Nanobody design against an archaeal MBL fold metallo-hydrolase

Target sequence: MEEELSLIVNLRGELIVVSGCSHRGVVNTVKYAMAVTGVPNVRAVIGGLHLMIFSEKRVARTIEELAKLEVKEFYIGHCTGEKAIKQFKSAFGEVVHRTKSGMVITL

Starting nanobody, numbered sequentially along the chain: QVQLQESGGGLVQAGGSLRLSCVASGRISEYWRYVWFRQAPGKERKFVAAIFLDNPRYAESVKGRFTISRDNAKNTVHLQMNSLKPEDTAVYYCHSEDVLDGKEYWGKGTQVTVSS

Structure prediction before any mutation:
Amino acid sequence: MEEELSLIVNLRGELIVVSGCSHRGVVNTVKYAMAVTGVPNVRAVIGGLHLMIFSEKRVARTIEELAKLEVKEFYIGHCTGEKAIKQFKSAFGEVVHRTKSGMVITL
Amino acid sequence: QVQLQESGGGLVQAGGSLRLSCVASGRISEYWRYVWFRQAPGKERKFVAAIFLDNPRYAESVKGRFTISRDNAKNTVHLQMNSLKPEDTAVYYCHSEDVLDGKEYWGKGTQVTVSS
């Protein structure tokens, strides 16, 4: 069994979902966070979403699901995959931020 | 090959309304993002609104006054512009991007002029 850790923060009635490794996938992680907290608003998803192994169509479907959940911002790293990061930027534009070592995120 | 055609621009008095349309022709995928940009004379092109699937986003300066929507059956996106102000005067461009391959398309623009 692979160890999977996610951090869920309720910040002023909005969720911040931090994913280190997502066995269940980012969509399922966000849905789970909403269900266990009862908070419907997702302010940000942060992490390396581990999408580099998926086809462009599979990544686009993931993006579609995140759009339906109305996720407001994305802070995503190289573990997401360069092609997947580009697809996120194509779909969401300026609310997609590439993470770097030492980055400070102000929410 | 995809082409975008804007329409619905014109001259309107402050406080009035206009509805812009952008029709996409050609083969489009199910994962298209449509964006309206605007460019005033001598200024940089600025983001106005975007829609990906049914999830709209707006520039702060138009939030509450403008509404973006799409009609997938007609491959058309609309921008309803209410409570127009002189500072909304610009050429409005339709832009699209295919999320699958990143290909971008631009229309020729439609002029919107808001008089006081």

All structures and binding outcomes here are computed predictions, with no measurements behind them.

1. When R57F+V99Y is introduced into the starting design, predicted binding is weakened. The replacements put aromatic rings in place of a charged CDR2 side chain and a small CDR3 one. Neither version docks reliably, so contacts cannot explain the loss, and the start remains the running best.

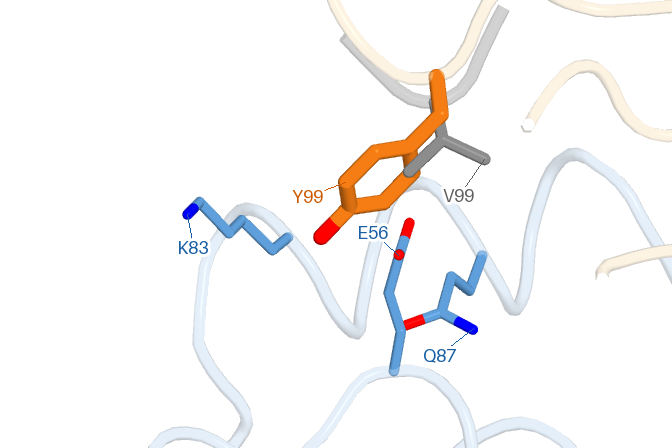
V99Y near target E56, K83 and Q87, with the old binder laid onto the new pose (old side chain gray, new one orange, target residues blue). In every panel, a dashed line is a polar contact in that particular model; the text counts only contacts that most of the models share.

2. Taken as a pair, E97T+L100H appears to disfavor binding in the model. CDR3 loses an acid and trades leucine for a more polar ring. The binder's placement stays uncertain, and the candidate is dropped.

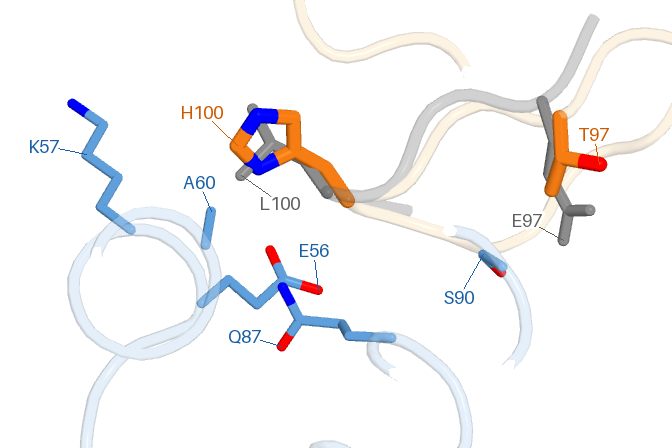
E97T+L100H with target E56, K57, A60, Q87 and S90.

3. As a result of F52D+R57Y, predicted affinity decreases. CDR2 exchanges a hydrophobic ring for an acid and an arginine for tyrosine. With no dependable pose to interpret, the cause is unknown, and the start stands.

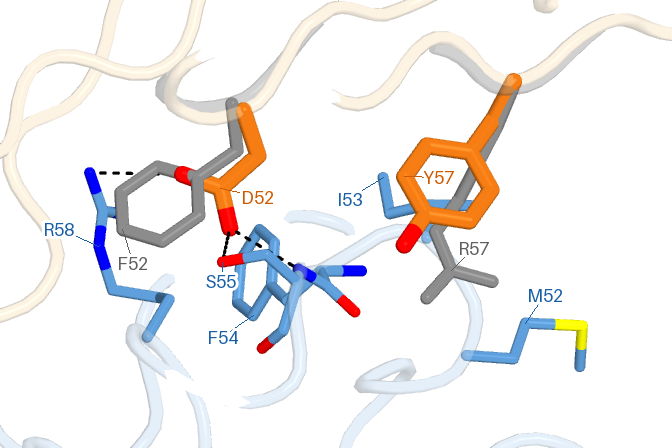
F52D+R57Y near target M52, I53, F54, S55 and R58, with the old binder laid onto the new pose.

4. Introduce R33L+N55Y and the prediction is a decline in binding. Both side chains, in CDR1 and CDR2 respectively, become more hydrophobic, but the binder still finds no settled site. Neither is kept.

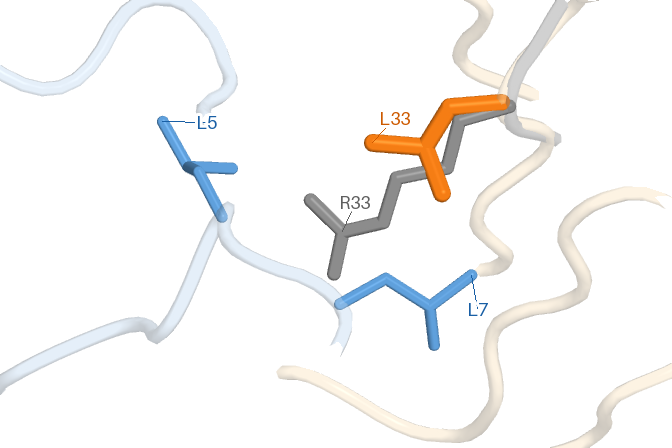
R33L near target L5 and L7, with the old binder laid onto the new pose.

5. When P56K+G102T is introduced, predicted binding is greatly improved, and a credible pose emerges against the target's helices. In CDR3, T102 packs against target K86 and Q87, using a side chain that glycine lacks. The binder's K56, in CDR2, makes no lasting contact. Removing a proline and a glycine could also reshape both loops, so neither replacement can take the credit alone. This candidate becomes the running best.

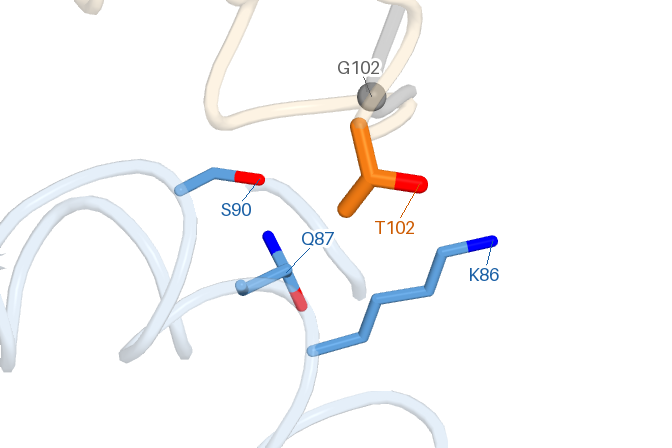
G102T with target K86, Q87 and S90.

6. Taken together, L53P+D98G appears to disfavor predicted binding strongly. In the running best, L53 in CDR2 rests against target E64, while D98 in CDR3 only grazes target S90. The candidate loses its defined pose and is discarded. Proline restricts a backbone and glycine loosens it, so either may disturb its loop.

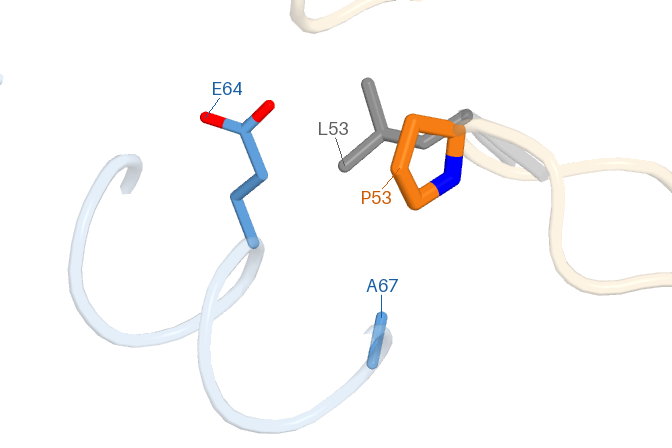
L53P with target E64 and A67.

7. As a result of V99I+L100V, computed affinity decreases sharply. The binder's V99 packs against target Q87, S90 and A91 and makes a backbone hydrogen bond to Q87. I99 keeps that bond and packs against A60, I63, S90 and A91. The neighboring L100 lies against target K57, whereas V100 meets target E56 and forms a backbone hydrogen bond to Q87. The binder's R57 also picks up target V95. These contacts do not account for so large a loss, and the running best is unchanged.

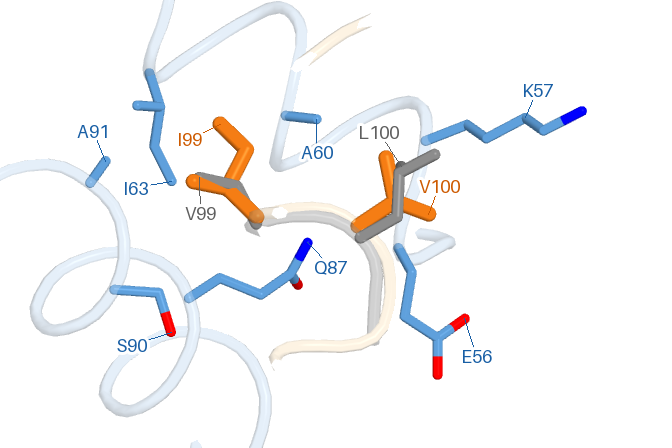
V99I+L100V with target E56, K57, A60, I63, Q87, S90 and A91.

8. Introduce E97H+L100N and the model gives a steep decline in binding. Before the change, E97 packs against and hydrogen-bonds to target S90, and L100 touches target K57. Afterward, the binder has no reliable placement. Asparagine may be a poor partner for the carbon stretch of that lysine, or histidine may fit badly beside S90. Both are rejected.

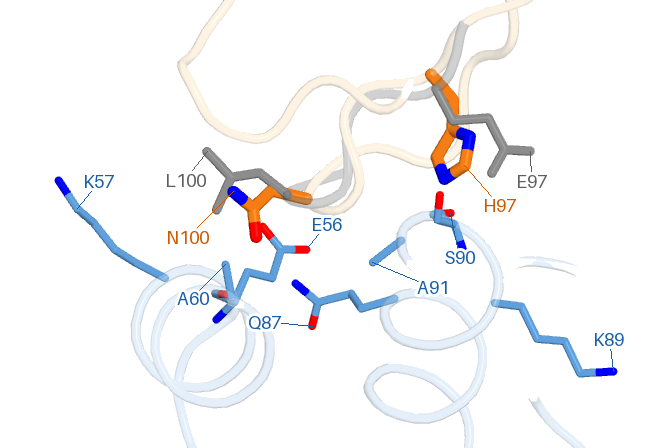
E97H+L100N laid onto the earlier design's pose, with target E56, K57, A60, Q87, K89, S90 and A91.

9. When R33D+V99L is introduced into the running best, predicted binding is greatly weakened and the pose becomes uncertain. The binder's R33 and V99 both pack against target A91. Aspartate shortens the first and reverses its charge, while leucine enlarges the second and moves its branch point. Either could spoil the fit around this small helical residue, and the candidate is set aside.

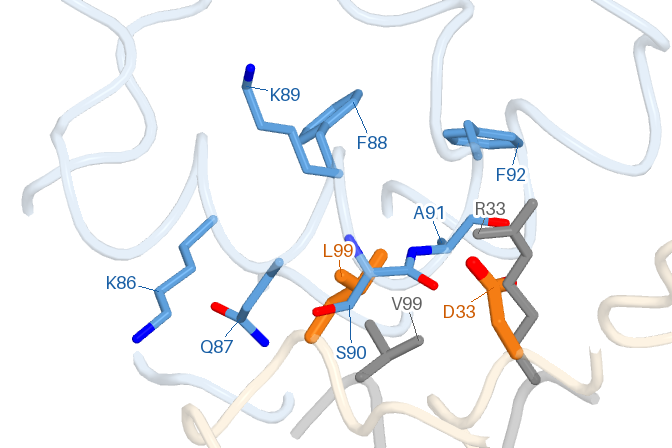
R33D+V99L laid onto the earlier design's pose, with target K86, Q87, F88, K89, S90, A91 and F92.

10. Taken jointly, S29T+T102V appears to disfavor binding heavily in the prediction. Position 29 in CDR1 has no persistent target contact in either form. V102 packs against target K86 and Q87 just as threonine does, and the binder's R57 gains target V95. Valine swaps a hydroxyl for a methyl, which may suit these polar neighbors less, though the contacts show no clear cause. The pair is not retained.

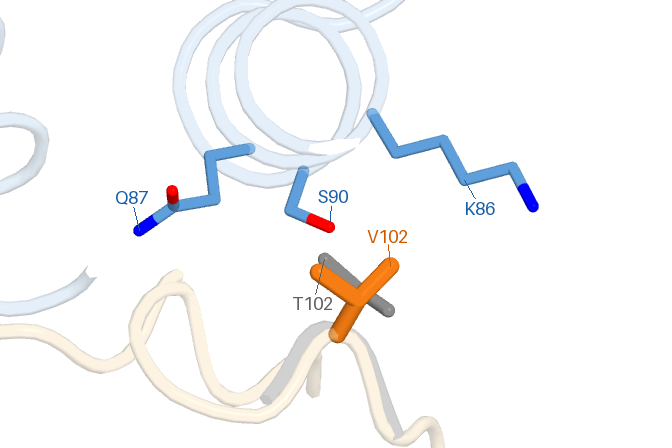
T102V with target K86, Q87 and S90.

11. As a result of R33H+D98F, predicted affinity falls a long way. Histidine lacks the reach of the arginine that meets target A91, and phenylalanine puts a bulky ring where aspartate only brushes target S90. Either might unseat the binder, which no longer docks convincingly. The running best stays.

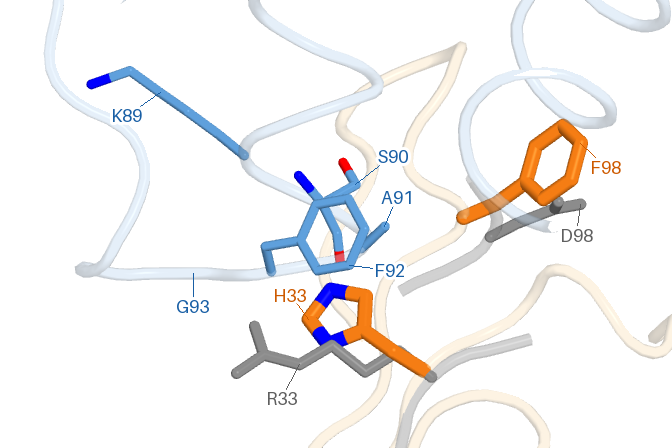
R33H+D98F laid onto the earlier design's pose, with target K89, S90, A91, F92 and G93.

12. Introduce Y31N+R33K and the expected result is a large decline in binding, with no trustworthy pose. In CDR1, Y31 lies across target A60 and E64, a surface that asparagine is probably too small to cover. Lysine keeps the charge of R33 but lacks its flat guanidinium group beside target A91. The two effects cannot be separated, and neither replacement is kept.

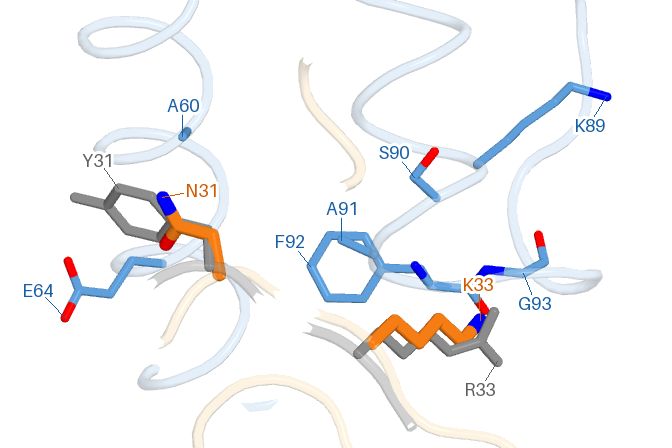
Y31N+R33K laid onto the earlier design's pose, with target A60, E64, K89, S90, A91, F92 and G93.

13. When S29N+T102V is introduced, modelled binding is weakened. N29 makes no regular contact, and V102 again packs against target K86 and Q87. The binder's E30 now sits near target E64, a potentially repulsive pairing of acids. The loss is milder than in candidate 10, which differs only at position 29, so that position seems to matter indirectly. Valine is common to both losses but is never tested alone, and T102 stays, as does S29.

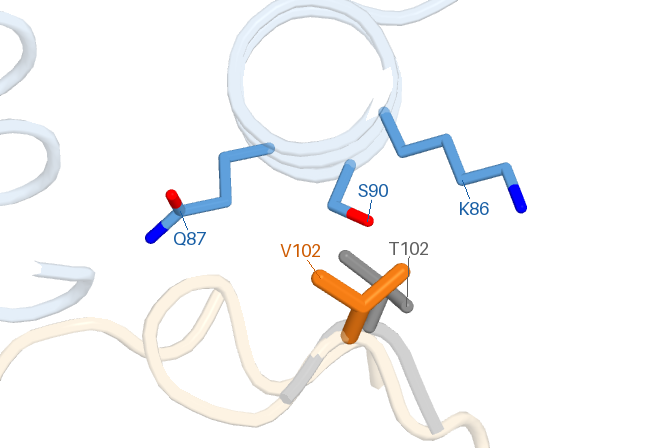
T102V with target K86, Q87 and S90.

14. Taken as a pair, R33V+F52K appears to disfavor binding strongly, and the predicted pose is lost. The binder's F52 covers target I63, A67 and A91, a hydrophobic patch between two helices where a lysine charge would probably be costly. Valine also removes the long side chain that reaches A91 from position 33. The candidate is dropped.

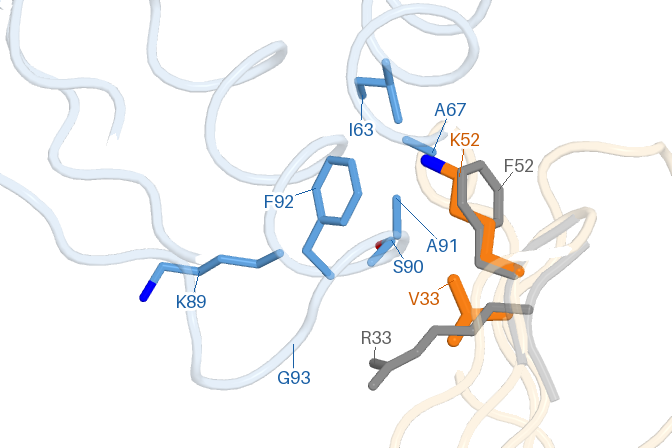
R33V+F52K laid onto the earlier design's pose, with target I63, A67, K89, S90, A91, F92 and G93.

15. As a result of W32M+E97A, predicted affinity increases. Neither tryptophan nor methionine at CDR1 position 32 holds a steady contact with the target. A97 still packs against target S90 but gives up the glutamate's hydrogen bond, which therefore appears dispensable. A small, neutral side chain may sit more easily here, or M32 may help CDR1 settle. Both are carried forward as the new running best.

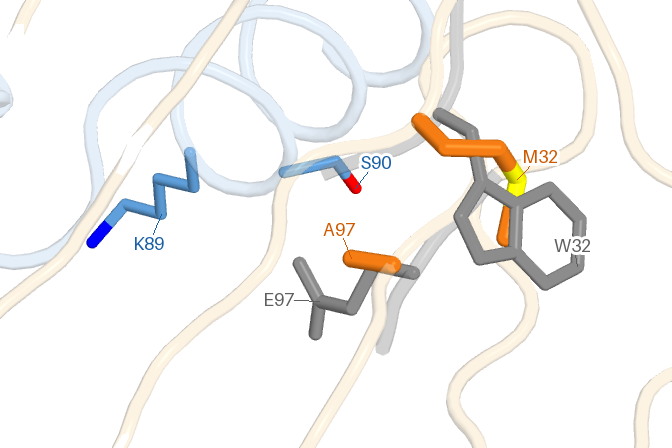
W32M+E97A with target K89 and S90.

16. Introduce S29H+L53I and the prediction is an improvement in binding. H29, like the serine before it, has no stable target contact. I53 keeps leucine's packing against target E64 and adds K68, a turn further along the helix. A better fit against the carbon portions of those charged side chains is a plausible cause, though H29 may contribute indirectly. Both are kept.

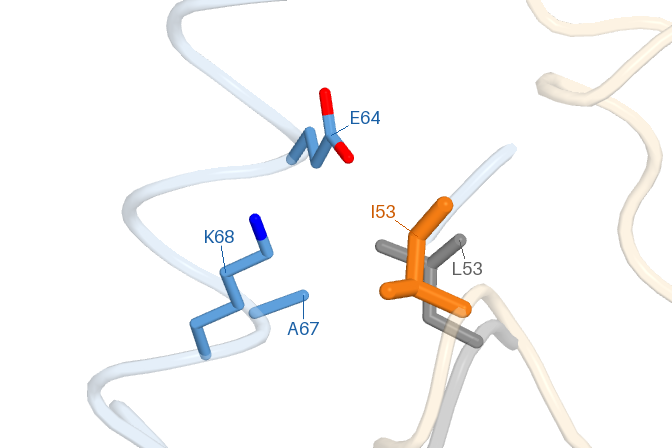
L53I with target E64, A67 and K68.

The best design overall is candidate 16, which carries S29H+W32M+L53I+P56K+E97A+G102T. It has a confidently modelled interface and is predicted to bind far better than the start.

Final sequence: QVQLQESGGGLVQAGGSLRLSCVASGRIHEYMRYVWFRQAPGKERKFVAAIFIDNKRYAESVKGRFTISRDNAKNTVHLQMNSLKPEDTAVYYCHSADVLDTKEYWGKGTQVTVSS

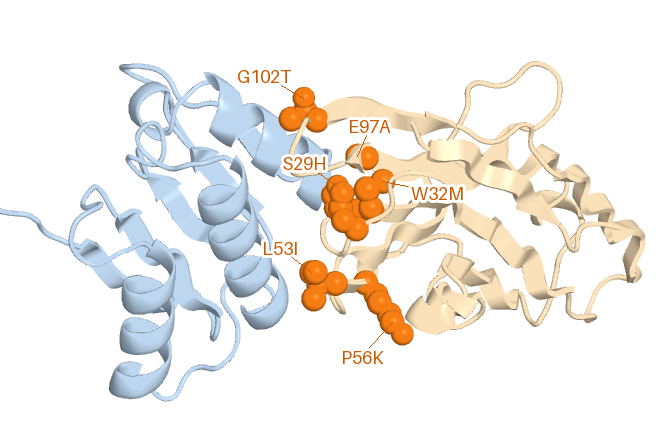
The final complex, with the target pale blue, the binder pale orange and side chains that differ from the start shown as orange spheres.

Against this target, the predictions favor hydrophobic coverage of two helices. The binder's F52 supplies an aromatic ring over target I63, A67 and A91, while the compact V99 packs against target A60, Q87, S90 and A91 and makes a backbone hydrogen bond to Q87. Beside them, the binder's Y31 covers target A60 and E64 and hydrogen-bonds to E64. The aliphatic I53 lies against target E64 and K68, and L100 against target K57.

At the edges, the predictions favor side chains that can bond to the target's backbone. The binder's R33 does so at A91 while packing against A91 and F92, N55 at A67, and R57 at V71 and K72 while resting on V95. In CDR3, a small alanine at 97 suffices beside target S90, and threonine at 102 suits target K86 and Q87.

The predictions argue against replacing the binder's R33, even with lysine, enlarging V99, shrinking Y31 or L100, and putting charge at 52, proline at 53, glycine or phenylalanine at 98, or valine at 102. Every replacement is tested with a partner, so each of these preferences remains an inference.